Reading a nanobody interface, edit by edit

The target is a DUF1797 domain-containing protein from Lactobacillaceae.

Target sequence: MTKSKLMGILNRLIAMLEDESGVEQNRRFEKDGNVACQVTLSQDKETWQLEEYQNNETFSFDDVDLVAIEVYDLLFDN

Starting nanobody, numbered sequentially rather than by an antibody scheme: EVQLVESGGGLVKPGGSLRLSCAASGFTFTDYFMAWFRQAPGKEREFVSAIEDTGRTAYARSVKGRFTISRDNAKNSLYLQMNSLRAEDTAVYYCAAVGLANFSIRESIFQYWGQGTLVTVSS

Folding the sequences together gives this model.
Amino acid sequence: MTKSKLMGILNRLIAMLEDESGVEQNRRFEKDGNVACQVTLSQDKETWQLEEYQNNETFSFDDVDLVAIEVYDLLFDN
Amino acid sequence: EVQLVESGGGLVKPGGSLRLSCAASGFTFTDYFMAWFRQAPGKEREFVSAIEDTGRTAYARSVKGRFTISRDNAKNSLYLQMNSLRAEDTAVYYCAAVGLANFSIRESIFQYWGQGTLVTVSS
Repeated sequence: MTKSKLMGILNRLIAMLEDESGVEQNRRFEKDGNVACQVTLSQDKETWQLEEYQNNETFSFDDVDLVAIEVYDLLFDN
Repeated sequence: EVQLVESGGGLVKPGGSLRLSCAASGFTFTDYFMAWFRQAPGKEREFVSAIEDTGRTAYARSVKGRFTISRDNAKNSLYLQMNSLRAEDTAVYYCAAVGLANFSIRESIFQYWGQGTLVTVSS
């Protein structure tokens, strides 16, 4: 059974929200062995940042669903 | 027929402010992400900001903290409050829409576009 790619992304991002250490959280996502992007959740858990490595652009989101969609597009949309 | 009509562009000094508006018609406004893109002379059109029907937002890093996107679903209107303007903000600003099921910050996904409004920031 093929697992949902979007569910996998969401599970990693939700783990960042559920972390209670008080430390800023980040996760790197890879495509074909290379880092495609990094997602950072602010310490107050209000702001997500998505850094896209290929184009060296960074975007801010205030919602985990919007971030997950963009990560999915970077990894799998082509 | 879908229409997006931008207004509020103009000439402003660095450090100044402008508020852009986009009037939308011809579709159910709350079924769409609304976004601003901009294109400077000689450059590719780039993402500025987007807002979901319920008010969730995305911003390019270059404008975060200076620009504020908002929408008024009762008036079918999208806004961009632009503060602390810089010369590099000079561009034609475009209103755009994409259905909620297809959200992306990539311009190729957006279904509807306005004609643009020119913002010039001149020292």

All structures and binding outcomes here are computed predictions, not measurements.

Round 1. Does the binder with p.Phe103Tyr, in CDR3, bind the target more tightly than the parent sequence, meaning the best design so far?

Prediction: No, binding is essentially unchanged. Phe103 rests against the target's helical Leu66 and Glu70. Tyrosine rests against Leu66 and Ile69, while binder Ser104 gains a hydrogen bond to Glu70. Either ring seems to suit this surface, and phenylalanine stays.

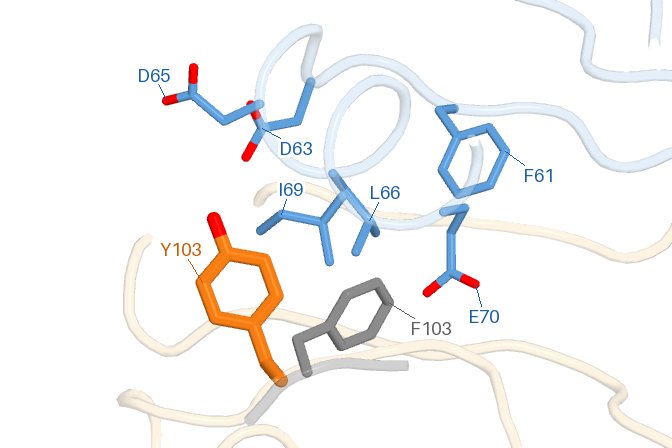
The p.Phe103Tyr edit, old side chain gray and new orange, with target residues including Leu66, Ile69 and Glu70 in blue. The close-ups each come from a single predicted structure, whose polar contacts are dashed; a bond that most other predictions lack is treated as absent in the text.

Round 2. If we introduce p.Ile109Arg in CDR3, should we expect the binder to improve?

Prediction: Yes, improvement is expected. Ile109 has no lasting contact with the target, whereas arginine forms salt bridges with its helical Asp73 and Asp77. Binder Phe103 also gains packing against target Ile69. A long, positive side chain plausibly complements this acidic stretch, and the edit is carried forward.

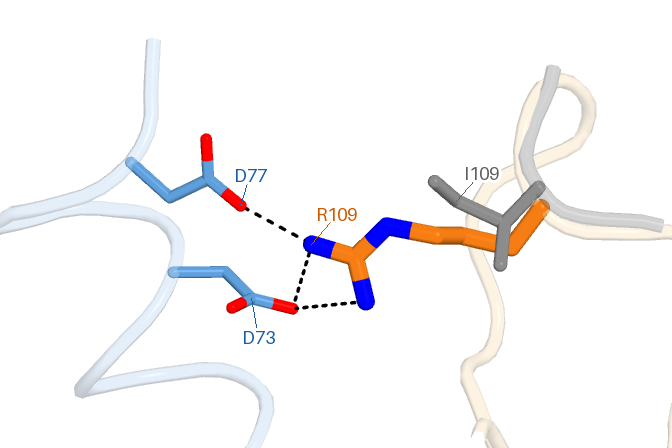
The p.Ile109Arg edit beside target Asp73 and Asp77.

Round 3. Would p.Glu52Phe/p.Arg106Asn, in CDR2 and CDR3, make binding weaker than that of the parent sequence, or stronger?

Prediction: Much weaker, most likely. In the parent sequence, binder Glu52 touches target Leu66 and sits near the like-charged Asp63, while binder Arg106 forms a salt bridge with target Glu70 and leans on Asp73. The variant cannot be placed reliably on the target. Lost charge pairing or added bulk could be responsible, and neither edit is kept.

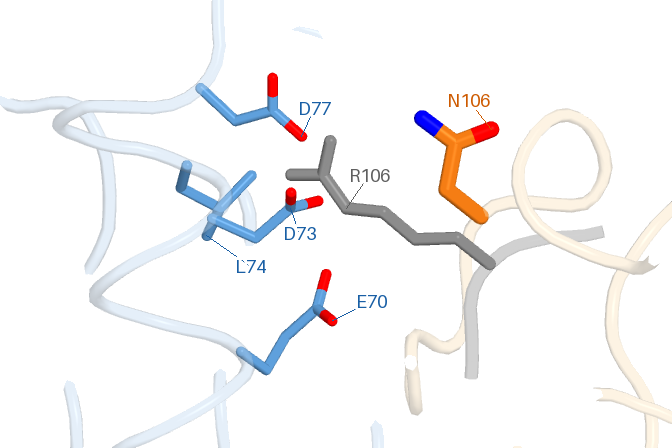
The p.Arg106Asn edit with target Glu70, Asp73, Leu74 and Asp77.

Round 4. Does the p.Arg56Ser/p.Phe103Ala variant bind more tightly than the parent sequence?

Prediction: No, binding is about the same. In CDR2, Arg56 lies against the target's loop residues Asp62 and Asp63 and hydrogen-bonds to the Asp62 backbone. Serine instead touches and hydrogen-bonds to Asp63. Ala103 only grazes target Leu66 and Ile69, where the ring packs, and binder Arg106 gains a hydrogen bond to the target's Asp73 backbone. New polar contacts may offset lost packing. The parent sequence stands.

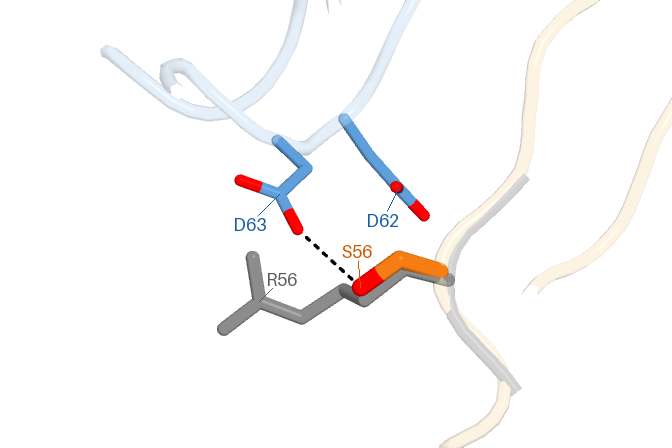
The p.Arg56Ser edit next to target Asp62 and Asp63.

Round 5. Should we expect an improvement from p.Ser108Arg in CDR3?

Prediction: No, expect no meaningful change. Ser108 makes no consistent target contact, and arginine merely brushes target Asp73, while binder Arg106 loses its packing there. Positive charge near an acidic patch apparently does not guarantee a salt bridge. The edit is not adopted.

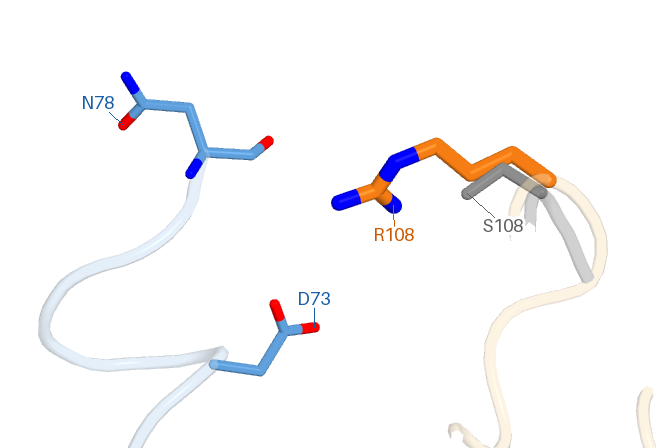
The p.Ser108Arg edit with target Asp73 and Asn78.

Round 6. Would the p.Arg56Gly/p.Gln111Lys variant bind more weakly than the parent sequence, or more strongly?

Prediction: Probably neither; they are roughly equal. Glycine gives up Arg56's hydrogen bond and packing at the target's Asp62 and Asp63 loop, leaving faint contact with Asp62 and Leu66. Position 111 in CDR3 has no stable target contact with either side chain. The contacts do not explain why the loss is tolerated, and the parent sequence is retained.

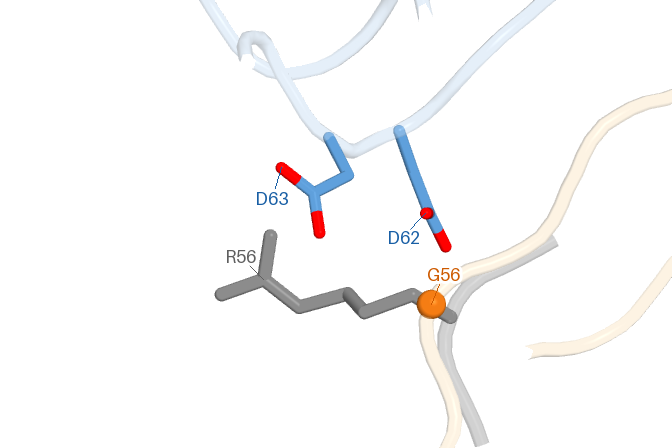
The p.Arg56Gly edit beside target Asp62 and Asp63.

Round 7. Does p.Phe33Tyr/p.Glu52Thr, in CDR1 and CDR2, give tighter binding than the parent sequence?

Prediction: Yes, the variant binds more tightly. Thr52 preserves packing against target Leu66 and removes a negative charge near target Asp63. Tyr33 loses the phenylalanine's contact with Leu66, and binder Arg106 stops leaning on target Asp73. Relief of repulsion is a plausible reason for the gain, although this round does not separate the edits. Both are carried forward.

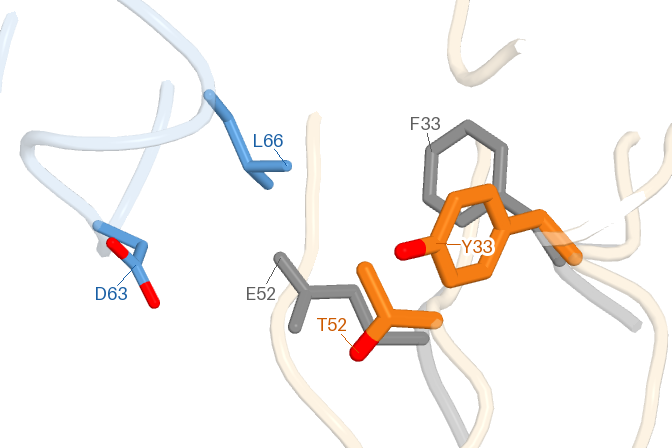
The p.Phe33Tyr/p.Glu52Thr edits with target Asp63 and Leu66.

Round 8. If we restore the CDR1 phenylalanine with p.Tyr33Phe, should the binder improve?

Prediction: No, expect little difference. Neither ring engages the target steadily here, and Tyr33 stays. Since a design with Thr52 does about as well with either ring, the previous gain probably comes from replacing the binder's Glu52.

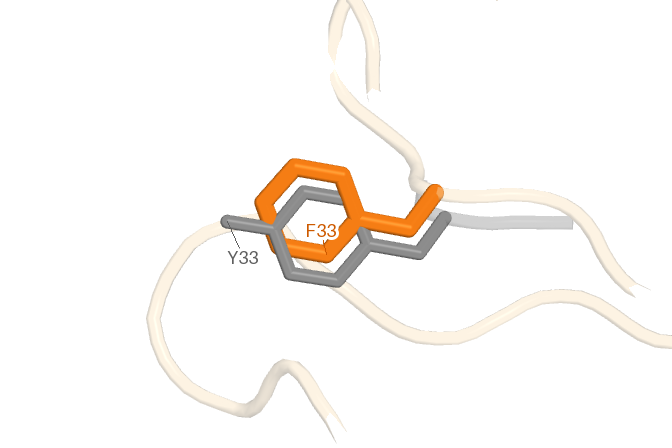
The p.Tyr33Phe edit, with no target residue near enough to draw.

Round 9. Would p.Tyr33Phe/p.Ser108Arg leave binding weaker than in the parent sequence, or stronger?

Prediction: Stronger, most likely. Position 33 still lacks a steady target contact, but position 108, unengaged as serine, now forms a salt bridge with target Asp73. Binder Arg106 gains one there too. Because p.Tyr33Phe alone is neutral, Arg108 is the likely contributor. Its lack of effect in round 5, before Thr52 is present, suggests that its value depends on the surrounding sequence. Both edits are kept.

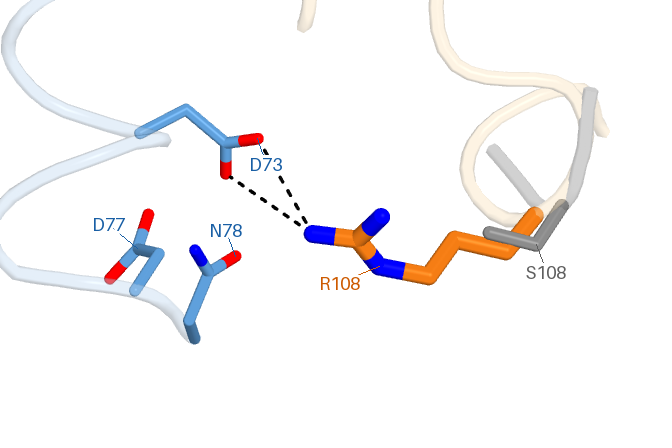
The p.Ser108Arg edit near target Asp73, Asp77 and Asn78.

Round 10. Does the CDR3 variant p.Ser104Lys/p.Arg108Asn hold the target more tightly than the parent sequence?

Prediction: No; binding is far weaker. Ser104 only skims target Glu70, whereas lysine presses against Ile69 and Asp73. Asn108 loses the salt bridge to Asp73, and binder Ala60 loses its packing against target Phe59. Either edit could be harmful on this evidence, and both are dropped.

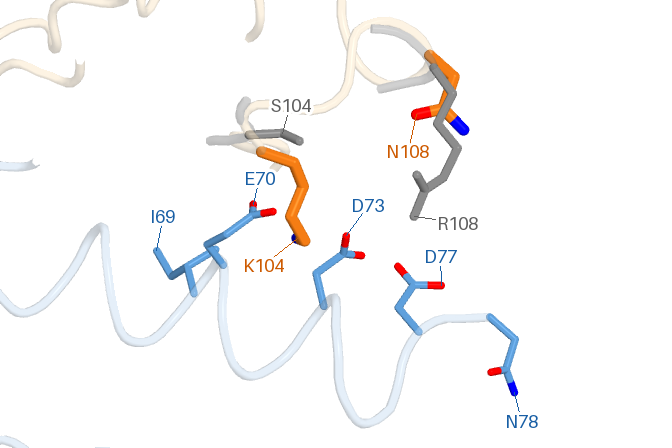
The p.Ser104Lys/p.Arg108Asn edits with target Ile69, Glu70, Asp73 and Asp77.

Round 11. If we introduce p.Ala58Phe/p.Arg109Lys, should we expect a better binder?

Prediction: No, expect a steep decline. In the parent sequence, Ala58 of CDR2 sits against Phe61 on a target strand, and Arg109 pairs with target Asp73 and Asp77. No trustworthy bound arrangement emerges for the variant. A ring may not fit where a methyl group does, or lysine may not reproduce arginine's broader hydrogen bonding. Neither edit is retained.

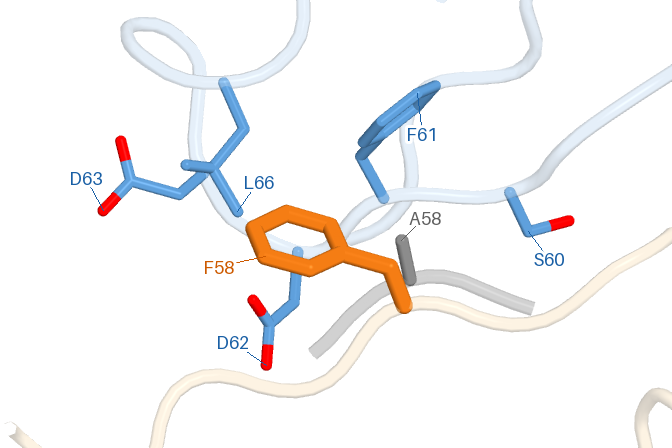
The p.Ala58Phe edit, with the variant laid onto the earlier design's pose, near target Ser60, Phe61, Asp62 and Leu66.

Round 12. Would p.Arg56Gly on its own weaken binding relative to the parent sequence, or strengthen it?

Prediction: Weaken it, most likely. Arg56 now has a salt bridge with target Asp63 besides packing against Asp62 and Asp63, whereas glycine hardly reaches Asp62 and Leu66. Binder Ile105 also loses its backbone hydrogen bond to target Glu70, and binder Arg106 its salt bridge to Asp73. The paired edits of rounds 4 and 6 may be tolerated because Arg56 has no salt bridge to lose there. Arginine stays.

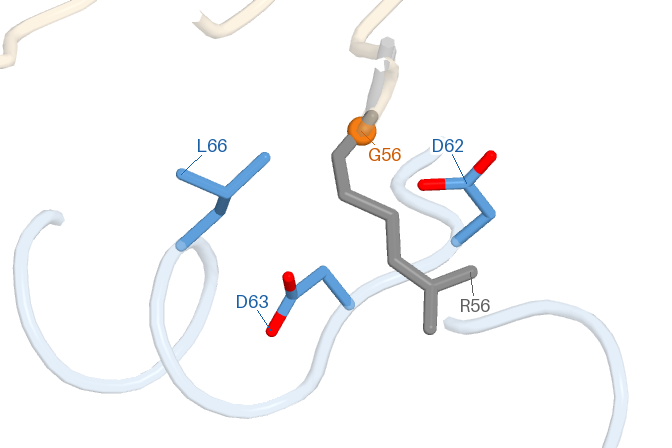
The p.Arg56Gly edit with target Asp62, Asp63 and Leu66.

Round 13. Does the p.Tyr59His/p.Arg106Pro variant bind more tightly than the parent sequence?

Prediction: No; binding is much weaker. In CDR2, His59 preserves the tyrosine's main-chain hydrogen bond with target Ser60. Proline gives up Arg106's salt bridges to the target's own Glu52, Glu70 and Asp73, scarcely touching the latter two. Binder Ser104 gains hydrogen bonds to Glu70 and Asp73. Lost charge and a constrained CDR3 backbone are plausible causes, though His59 cannot be ruled out. Both edits are discarded.

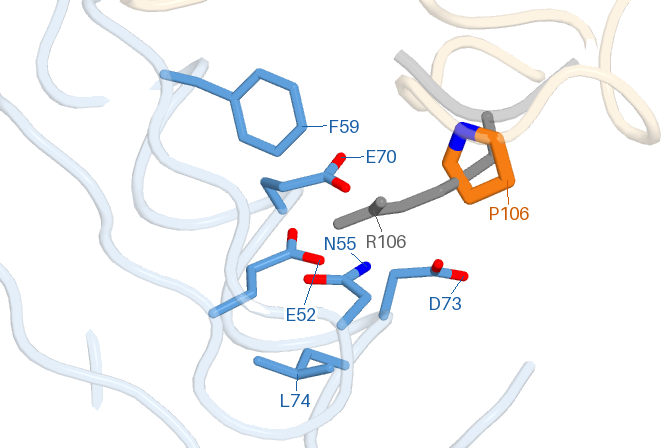
The p.Arg106Pro edit among target residues including Glu52, Glu70 and Asp73.

Round 14. Should we expect p.Asn102Leu/p.Arg109Gly, both in CDR3, to improve the binder?

Prediction: No, expect a decline. Position 102 has no persistent target contact before or after. Gly109 loses the salt bridges to target Asp73 and Asp77, and neighbouring Arg108 loses its own to Asp73. This agrees with round 2 on the value of Arg109, although the leucine could also matter. The parent sequence is unchanged.

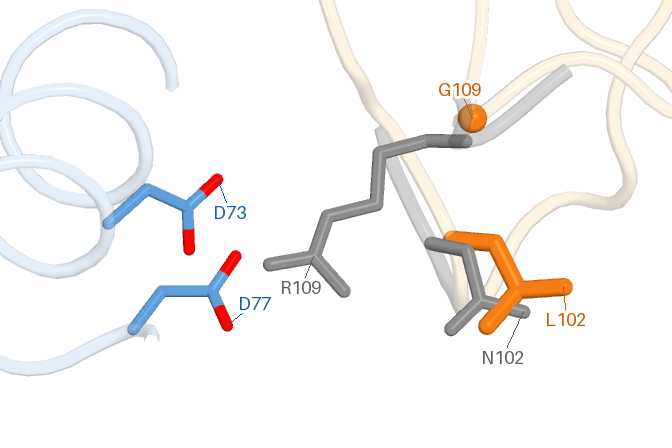
The p.Asn102Leu/p.Arg109Gly edits with target Asp73 and Asp77.

Round 15. Would the variant with p.Ser104Lys alone bind more weakly than the parent sequence, or more strongly?

Prediction: Far more weakly, most likely. Lysine again trades serine's light touch on target Glu70 for packing against Ile69 and Asp73. These contacts do not explain the drop, though a long side chain may crowd the helix. This edit could by itself account for round 10, and it shows that an acidic surface need not welcome a positive residue everywhere. Serine stays.

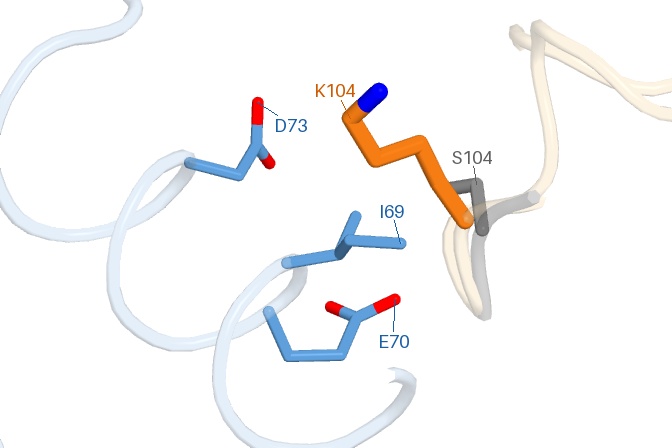
The p.Ser104Lys edit beside target Ile69, Glu70 and Asp73.

Round 16. Does p.Phe103Trp/p.Arg108Asn give tighter binding than the parent sequence?

Prediction: No, binding is essentially unchanged. Phe103 contacts target Leu66, while tryptophan also covers Phe61 and Ile69 and hydrogen-bonds to Glu70. Meanwhile, binder positions 108 and 106 lose their salt bridges to target Asp73, and binder Ala60 comes away from target Phe59. Gains and losses may cancel, and neither edit is adopted.

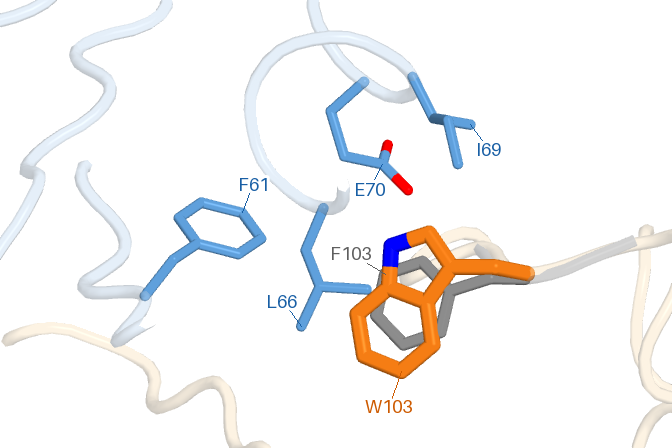
The p.Phe103Trp edit with target Phe61, Leu66, Ile69 and Glu70.

Round 17. If we introduce p.Arg108Asn/p.Arg109Asn, should the binder improve?

Prediction: No, a decline is expected. The arginines' salt bridges to target Asp73 and Asp77 disappear, and neither asparagine settles against the target. Binder Arg106 also loses its bridges to Glu70 and Asp73. Shorter, neutral side chains seem less able to hold CDR3 along the acidic helix, so the arginines remain.

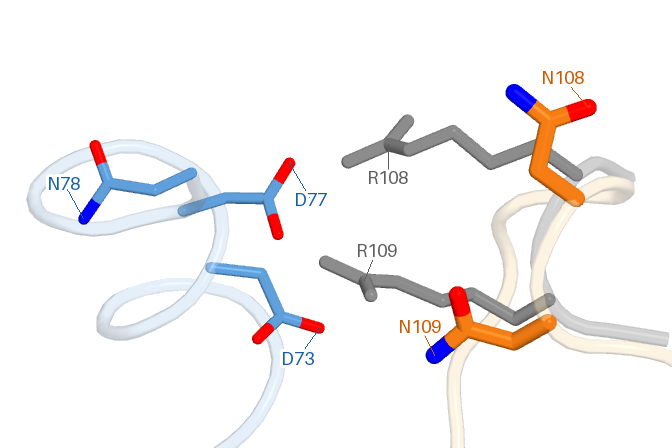
The p.Arg108Asn/p.Arg109Asn edits near target Asp73, Asp77 and Asn78.

Round 18. Would p.Phe103His make binding weaker than in the parent sequence, or stronger?

Prediction: Stronger, most likely. Where phenylalanine lies against target Leu66, histidine meets both Leu66 and Ile69. A smaller, more polar ring may suit a hydrophobic patch bordered by acidic residues. Packing alone does not explain the gain, since tyrosine reaches the same residues in round 1 without benefit. The edit is kept.

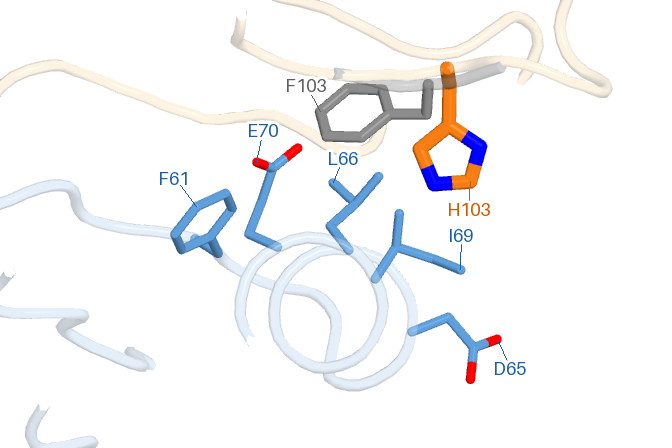
The p.Phe103His edit with target Phe61, Asp65, Leu66, Ile69 and Glu70.

The best design overall carries p.Glu52Thr/p.Phe103His/p.Ser108Arg/p.Ile109Arg, with position 33 back at phenylalanine. It is predicted to bind far better than the starting nanobody, and its interface is modelled with confidence.

Final sequence: EVQLVESGGGLVKPGGSLRLSCAASGFTFTDYFMAWFRQAPGKEREFVSAITDTGRTAYARSVKGRFTISRDNAKNSLYLQMNSLRAEDTAVYYCAAVGLANHSIRERRFQYWGQGTLVTVSS

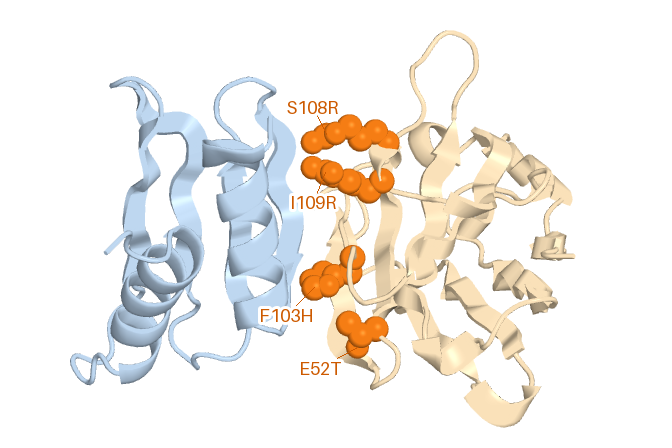
The whole final complex, target pale blue and binder pale orange, with side chains that differ from the start as orange spheres.

What, then, does this target want from a binder? The predictions favor backbone pairing along its strand and adjoining loop, where binder Thr57, Tyr59 and Arg61 hydrogen-bond to target Asp62, Ser60 and Thr58, respectively. Beside them, the binder's nonpolar Phe47, Ala58, Ala60 and Ile105 cover target Phe59 and Phe61. Most of these positions are never varied, so their role is inferred from the modelled structure.

Near target Asp63 and Leu66, the predictions favor a small, uncharged threonine at binder position 52 and arginine at 56, while 33 accepts phenylalanine or tyrosine. Position 103, facing target Leu66 and Ile69, appears tolerant but does best with histidine. Along the target's acidic Glu70, Asp73 and Asp77, they favor arginines at binder positions 106, 108 and 109. The evidence is clearest for 109, depends on context for 108, and comes only from paired edits for 106.

The predictions argue against lysine in place of the binder's small Ser104, a negative charge at 52, and glycine at 56 when the arginine there pairs with target Asp63. With less certainty, because the edits come in pairs, they also disfavor phenylalanine at 52 or 58 and the loss of arginine at 106 or 109.